The target is a cupin type-2 domain-containing protein from bacteria.

Target sequence: MVSETRLFPVADFIQPSEDLPIRSVVLETPESVIVVWYVNPGQEIAAHVHPYGQDTWTILSGTADYFQGNGIVSRIKTNDIAVAKPNQVHGARTVGNSPFIFVSVVAPGGAGYALADK

Starting antibody Fv, with heavy (HC) and light (LC) chains each numbered sequentially: VH: QVELVQSGAEVKKPGESLKISCKGSGYSLSDSAFGWVRQAPGKGLEWMGEIRLDKLKTEYSPSFQGQVTISADKSISTAYLQWSSLKASDTAMYYCARIVYLYFHFEYWGQGTLVTVSS VL: DIALTQPASVSGSPGQSITISCTGTSSDVRNLEFLSWYQQHPGKAPKLMIYEARQLPSGVSNRFSGSKSGNTASLTISGLQAEDEADYYCSSYVPKQKIWVFGGGTKLTVL

A model of the two together, with the target as the first chain:
Amino acid sequence: MVSETRLFPVADFIQPSEDLPIRSVVLETPESVIVVWYVNPGQEIAAHVHPYGQDTWTILSGTADYFQGNGIVSRIKTNDIAVAKPNQVHGARTVGNSPFIFVSVVAPGGAGYALADK
Amino acid sequence: QVELVQSGAEVKKPGESLKISCKGSGYSLSDSAFGWVRQAPGKGLEWMGEIRLDKLKTEYSPSFQGQVTISADKSISTAYLQWSSLKASDTAMYYCARIVYLYFHFEYWGQGTLVTVSS
Amino acid sequence: DIALTQPASVSGSPGQSITISCTGTSSDVRNLEFLSWYQQHPGKAPKLMIYEARQLPSGVSNRFSGSKSGNTASLTISGLQAEDEADYYCSSYVPKQKIWVFGGGTKLTVL
Repeated sequence: MVSETRLFPVADFIQPSEDLPIRSVVLETPESVIVVWYVNPGQEIAAHVHPYGQDTWTILSGTADYFQGNGIVSRIKTNDIAVAKPNQVHGARTVGNSPFIFVSVVAPGGAGYALADK
Repeated sequence: QVELVQSGAEVKKPGESLKISCKGSGYSLSDSAFGWVRQAPGKGLEWMGEIRLDKLKTEYSPSFQGQVTISADKSISTAYLQWSSLKASDTAMYYCARIVYLYFHFEYWGQGTLVTVSS
Repeated sequence: DIALTQPASVSGSPGQSITISCTGTSSDVRNLEFLSWYQQHPGKAPKLMIYEARQLPSGVSNRFSGSKSGNTASLTISGLQAEDEADYYCSSYVPKQKIWVFGGGTKLTVL
């Protein structure tokens, strides 16, 4: 019996881009959406919210300024976990000379989005 | 709410210049990208190009490179599409649309500007 | 050439479900990762109906749904209503060329 794929190497989902970061979906189910982000120096993930879900980031590599809304910005780096609960503003701008790489899990699926101010 | 309001319909002759506008309002537009989409009479949608307001960076469809100029005035959240010399084949509806690169789609659309170019 | 291919027309009766397909012609459309669907009534601007192939924007009826398999995406309209009669376009970003592509459009007729 062919079983479903349950192991997803992050390297298979890294999509570097010269201009804009790419939202690389690993897996989408009703329970969650798993995304790998690769954000080059000079690139940014626009500030936004998920009205109906939580976005949890696990930082795999690099450093960024993490936007939390109302001008609140925190430095995040490798091994940090960042959590945006429903309607909490989140986004990031890569800092330094190395790509900022992380896994995002939005739960549940169908969480929606709206752009927001940093 | 986000709104995109375009300038009014235009009737022009071949060889004339034209600049049409698309003004955005609502949420912060400082990081917005605005695309221009052409629809010739009875035809489908064609992406012409876009501009990001933060750095005024443009990208053009190969089919429209050198045919039009896309520009913007960030202080009034307005994008422009401009021809130096119109042709009859430029007769079409022209839409502006706000591009969301977080999820790669055209989130909001202006009402369109009908441009008619005839002798 | 990078293209999105749609049928020219589809039709259905009120209450039925119908499906509109959109097929990418090249690996450059990346299994339709960046695919979106737009509804356009005559004389009106397009309206976003589906983004990222399956996601429903706020304010869009859940009678509309999207799916994909490989390089083919589908827009499904359940409980077909007269107001669903419109043109439907798929579109995708192509990161390698930094361009957007629209499908040729599908005219939906409600009989």

All structures and binding effects here are computed predictions, not measurements.

## Mutant 1: LC E52W

LC Glu52, in CDR-L2, forms a salt bridge with target Arg23. With tryptophan in its place, predicted affinity decreases sharply, and the starting design remains the baseline. The mutant has no reliable binding pose, plausibly because it trades a charge pair for a ring too bulky for the site.

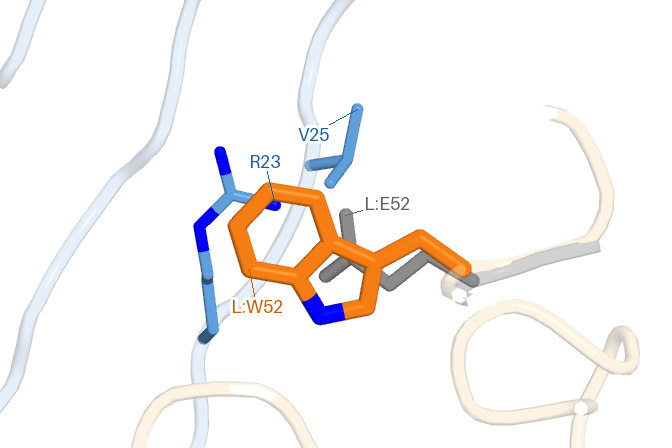
LC E52W laid onto the earlier pose near target Arg23 and Val25, with the old side chain gray, the new one orange and target residues blue. Throughout, dashed lines are the polar contacts of just the one model drawn; only those that persist from model to model count as bonds in the text.

## Mutant 2: LC Q55R

In the same loop, LC Gln55 hydrogen-bonds to target Glu28. The modelled interface deteriorates severely with arginine, and the antibody can no longer be placed with confidence. Arginine could in principle pair with Glu28, but its large guanidinium group may fit poorly near target Arg23.

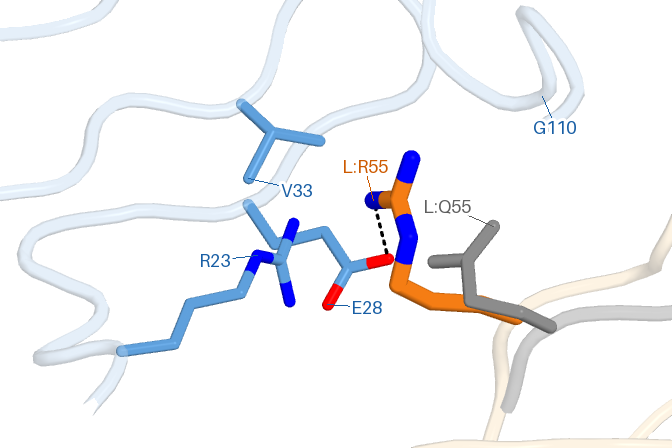
LC Q55R with target Arg23, Glu28, Val33 and Gly110.

## Mutant 3: LC P57M

LC Pro57, further along CDR-L2, makes no consistent target contact. Methionine brings a large increase in predicted affinity and enters the baseline. It only grazes target Tyr113, while HC Phe104 gains packing against target Leu20. So slight a direct contact hardly explains the gain; removing proline's backbone constraint may let the antibody settle differently.

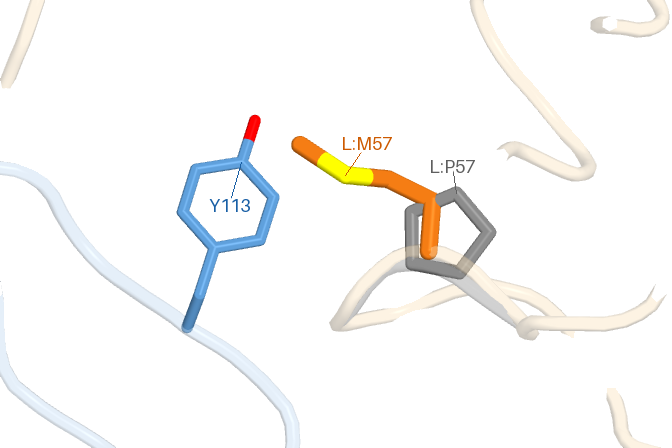
LC P57M beside target Tyr113.

## Mutant 4: HC S28T + LC E33S

HC Ser28 in CDR-H1 hydrogen-bonds to target Asp117, and LC Glu33 in CDR-L1 to target Gln15. The modelled interface improves, and both substitutions are carried forward. Neither hydrogen bond survives: HC Thr28 rests against target Ala116, and LC Ser33 has no lasting contact. Those bonds appear dispensable, though this pair alone cannot show which substitution helps.

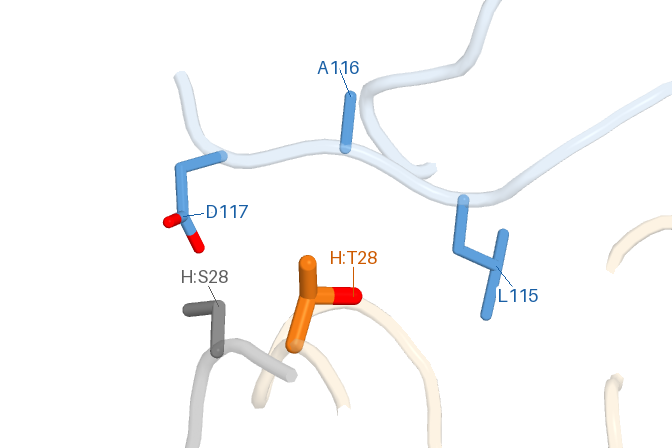
HC S28T with target Leu115, Ala116 and Asp117.

## Mutant 5: HC L102E + LC Q55H

HC Leu102 in CDR-H3 packs against target Trp37 and His48, while LC Gln55 hydrogen-bonds to target Glu28. Predicted affinity decreases steeply, so the pair is dropped. No dependable pose emerges. Burying a carboxylate against aromatic rings is probably costly, but the histidine may share the blame.

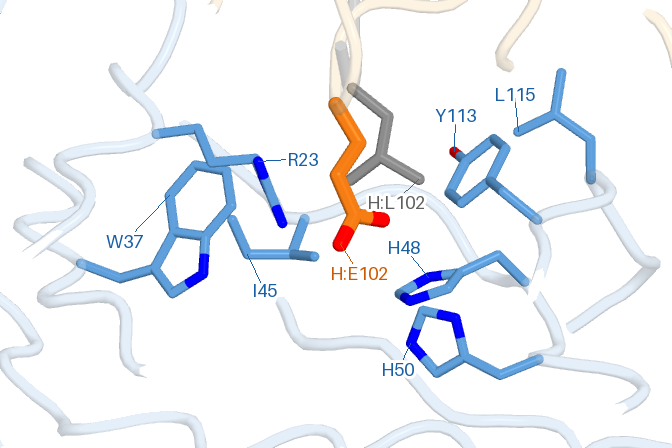
HC L102E among target residues including Trp37, His48 and His50.

## Mutant 6: HC Y101N

The ring of HC Tyr101 in CDR-H3 lies against target Leu20. Asparagine makes the modelled interface deteriorate greatly. It still touches Leu20 and even adds hydrogen bonds to the backbone of target Glu44 and Ala46. These bonds, formed at the expense of bonds to water, probably cannot make up for a broad aromatic surface.

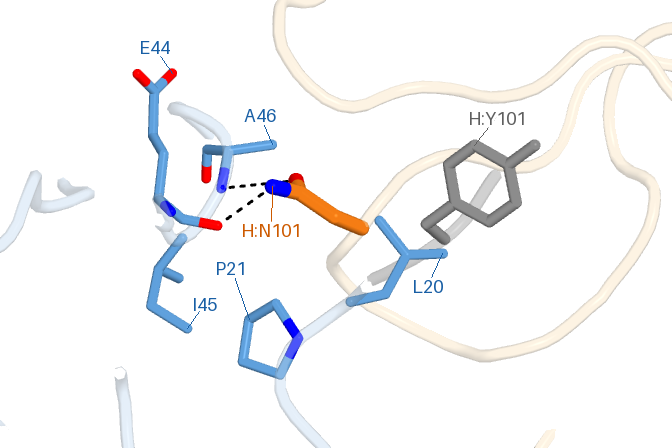
HC Y101N with target Leu20, Pro21, Glu44, Ile45 and Ala46.

## Mutant 7: HC L29K

HC Leu29 in CDR-H1 only brushes target Asp117. Predicted affinity is essentially unchanged with lysine, and the baseline stands. The new side chain also just skims Asp117, forming no salt bridge, and LC Lys98 loses its packing against target Asp19. The added charge seems too peripheral to matter.

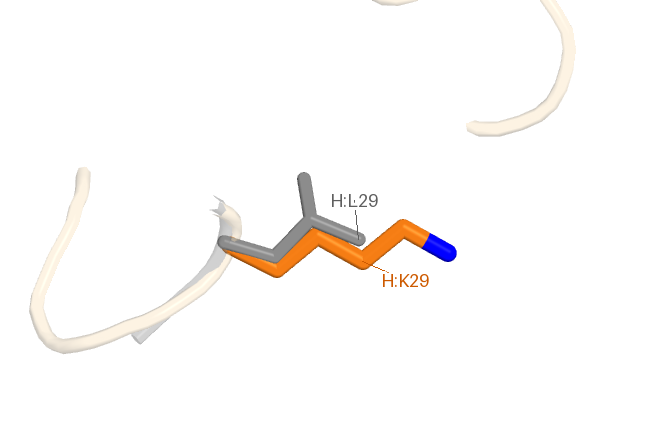
HC L29K, with no target residue near enough to draw.

## Mutant 8: HC T28S

This substitution returns HC Thr28, which sits against target Ala116, to serine. The modelled interface holds about level, and threonine stays. Serine now makes only glancing contact with target Asp117. Since the reversion costs so little, the gain in mutant 4 probably comes from LC E33S.

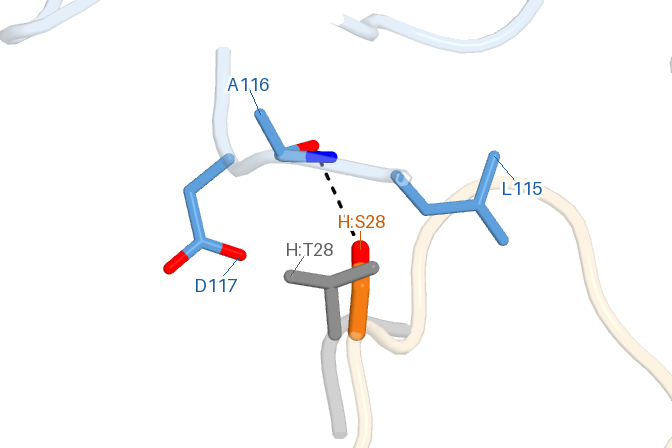
HC T28S next to target Leu115, Ala116 and Asp117.

## Mutant 9: HC T28G + HC S30E

HC Thr28 contacts target Ala116, whereas HC Ser30 has no regular partner. Together the substitutions decrease predicted affinity and are set aside. Glycine lightly touches target Leu115, Ala116 and Asp117, and the glutamate brings its negative charge close to Asp117. Packing is also lost between LC Glu52 and target Val25, and between LC Lys98 and target Asp19. Repulsion, a looser loop or both could be responsible.

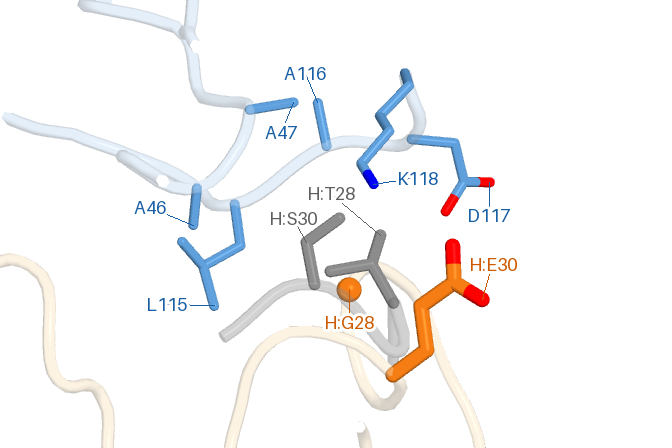
HC T28G + HC S30E with target residues including Leu115, Ala116, Asp117 and Lys118.

## Mutant 10: HC L29Y

Tyrosine replaces HC Leu29, which is in marginal contact with target Asp117. There is no appreciable change in predicted affinity, so leucine is retained. HC Tyr29 makes a backbone hydrogen bond to Asp117, an interaction that needs no particular side chain, and the ring seems to add little.

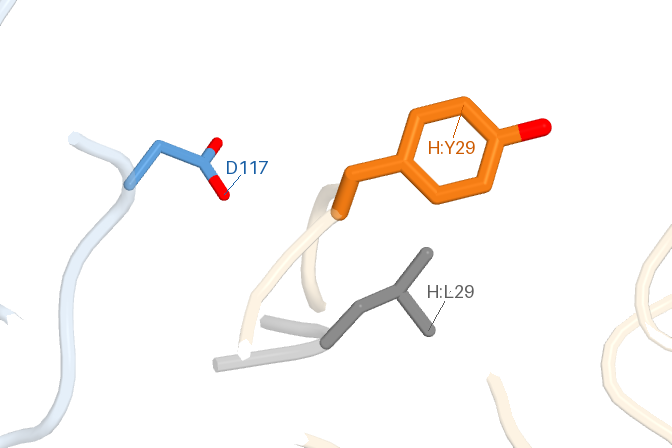
HC L29Y beside target Asp117.

## Mutant 11: LC E52S

In the baseline, LC Glu52 packs against target Arg23 and Val25 and forms a salt bridge with the arginine. The modelled interface deteriorates with serine, which scarcely reaches Arg23. Taken with the tryptophan result, this suggests that the site depends on glutamate's charge and length.

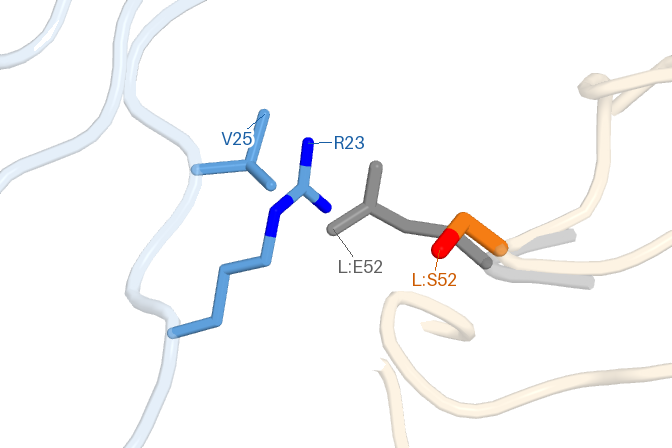
LC E52S with target Arg23 and Val25.

## Mutant 12: HC H105I

HC His105 in CDR-H3 both packs against target Tyr113 and hydrogen-bonds to it. Predicted affinity increases with isoleucine, which joins the baseline. The packing persists without the hydrogen bond. A nonpolar side chain probably suits the tyrosine ring and is cheaper to withdraw from water than histidine.

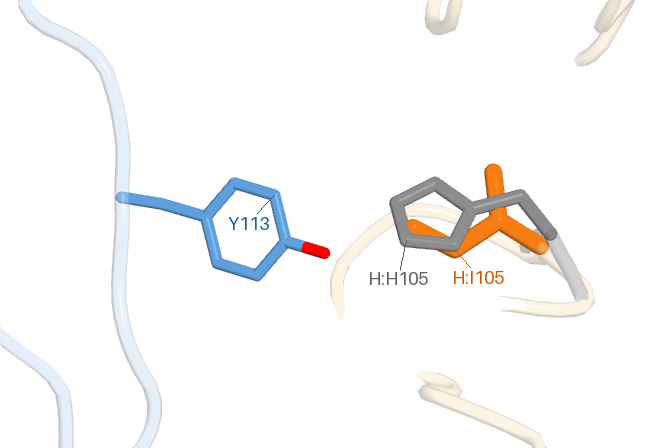
HC H105I against target Tyr113.

## Mutant 13: LC Q55K

Lysine takes the place of LC Gln55, the hydrogen-bond partner of target Glu28. Predicted affinity stays about the same, and glutamine is kept. Lysine forms a salt bridge with Glu28 but also approaches positively charged target Arg23, so attraction and repulsion may cancel. Charge alone therefore seems not to explain mutant 2; arginine's shape or the earlier baseline may matter.

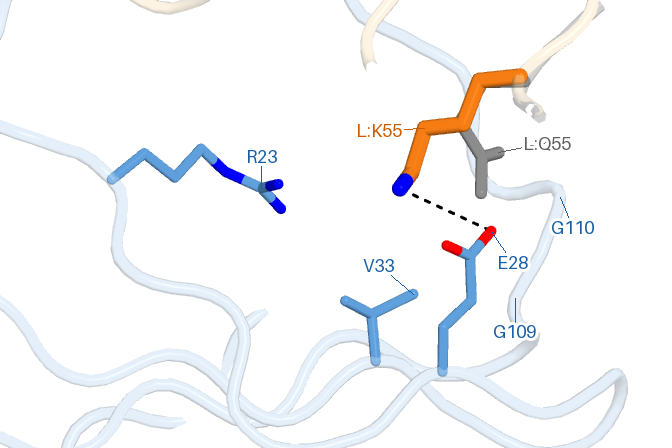
LC Q55K with target residues including Arg23, Glu28 and Val33.

## Mutant 14: HC F104Y

HC Phe104 in CDR-H3 leans on target Leu20. Adding a hydroxyl causes the modelled interface to deteriorate. Tyrosine hydrogen-bonds to the backbone of target Pro21 but gives up the Leu20 packing, suggesting that satisfying the hydroxyl draws the ring away from a more valuable hydrophobic contact.

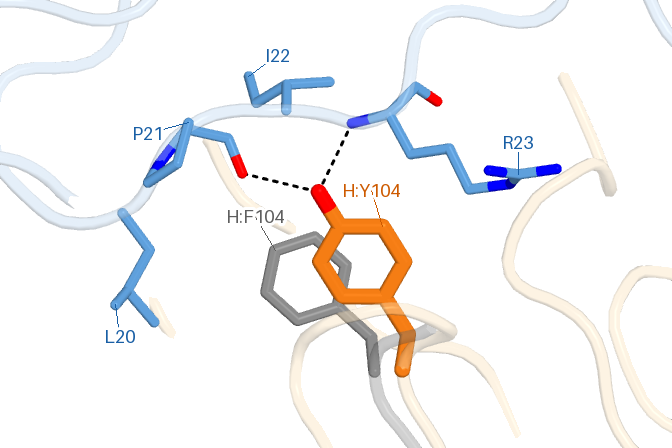
HC F104Y with target Leu20, Pro21, Ile22 and Arg23.

## Mutant 15: HC L29M

HC Leu29 has no persistent target contact in the current baseline. Methionine leaves the modelled interface much as it is and is not adopted. It finds no partner either, which, alongside lysine and tyrosine, suggests that this side chain contributes little.

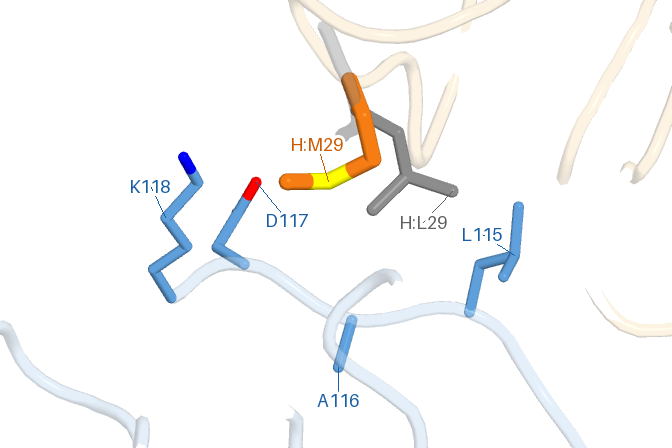
HC L29M with target Leu115, Ala116, Asp117 and Lys118.

## Mutant 16: HC F104A

Alanine removes the ring that HC Phe104 sets against target Leu20. The result is a large decrease in predicted affinity. The remaining methyl group keeps no contact with the target. Tyrosine and alanine both lose the Leu20 packing, and alanine probably costs more because it also leaves a gap.

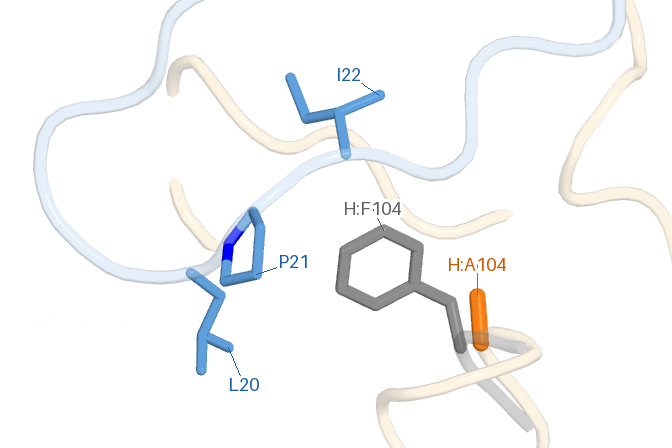
HC F104A near target Leu20, Pro21 and Ile22.

## Mutant 17: HC Y103P

HC Tyr103 in CDR-H3 lies against both target Arg23 and Tyr113. With proline, the modelled interface deteriorates drastically, and the baseline is kept. The pose is too uncertain to assign contacts. Proline removes the aromatic ring and may also distort the loop that positions its neighbours.

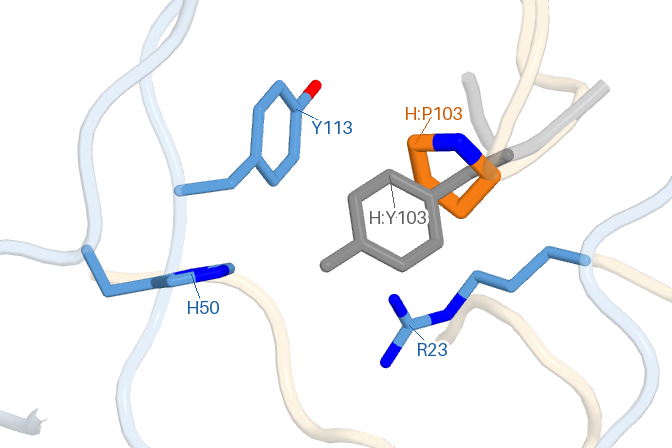
HC Y103P laid onto the earlier pose, with target Arg23, His50 and Tyr113.

## The resulting design

The best design is mutant 12, which carries HC S28T + HC H105I + LC E33S + LC P57M. Its predicted affinity is far above that of the starting antibody, and its interface is modelled with confidence.

Final sequence: VH: QVELVQSGAEVKKPGESLKISCKGSGYTLSDSAFGWVRQAPGKGLEWMGEIRLDKLKTEYSPSFQGQVTISADKSISTAYLQWSSLKASDTAMYYCARIVYLYFIFEYWGQGTLVTVSS VL: DIALTQPASVSGSPGQSITISCTGTSSDVRNLSFLSWYQQHPGKAPKLMIYEARQLMSGVSNRFSGSKSGNTASLTISGLQAEDEADYYCSSYVPKQKIWVFGGGTKLTVL

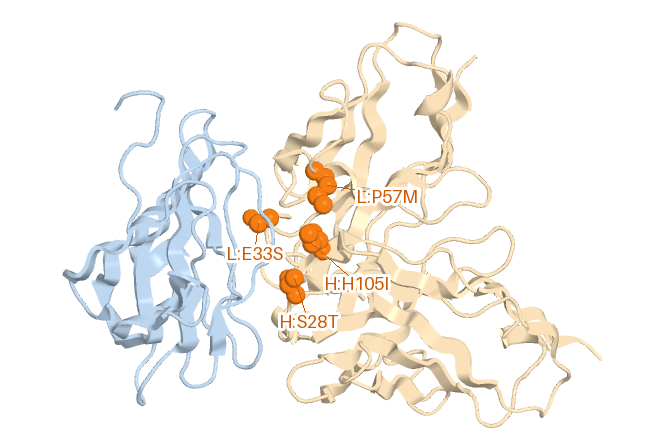
The whole final complex, with the target pale blue, the binder pale orange and the side chains that differ from the start as orange spheres.

## What this target wants

The predictions favor an aromatic, hydrophobic CDR-H3. HC Tyr101 and Phe104 cover target Leu20, HC Tyr103 meets target Arg23 and Tyr113, and HC Ile105 does better than histidine against that same tyrosine. HC Leu102 sits against target Trp37 and His48, although its contribution is not tested alone.

Around this core, the models favor complementary charges, most clearly LC Glu52 opposite target Arg23. LC Arg54 and Gln55 engage target Glu28, with lysine an acceptable alternative at LC position 55. HC Arg52 and Lys57 form salt bridges with target Asp19 that remain untested.

At the margins, methionine is favored at LC position 57 and probably serine at LC position 33, though direct contacts explain neither. HC position 28 accepts serine or threonine, and HC position 29 tolerates varied side chains without benefit.

The predictions argue against removing the CDR-H3 rings, exchanging their packing for hydrogen bonds, replacing LC Glu52 or placing arginine at LC position 55. Glutamate at HC position 30 or 102 is also suspect, on the weaker evidence of double mutants.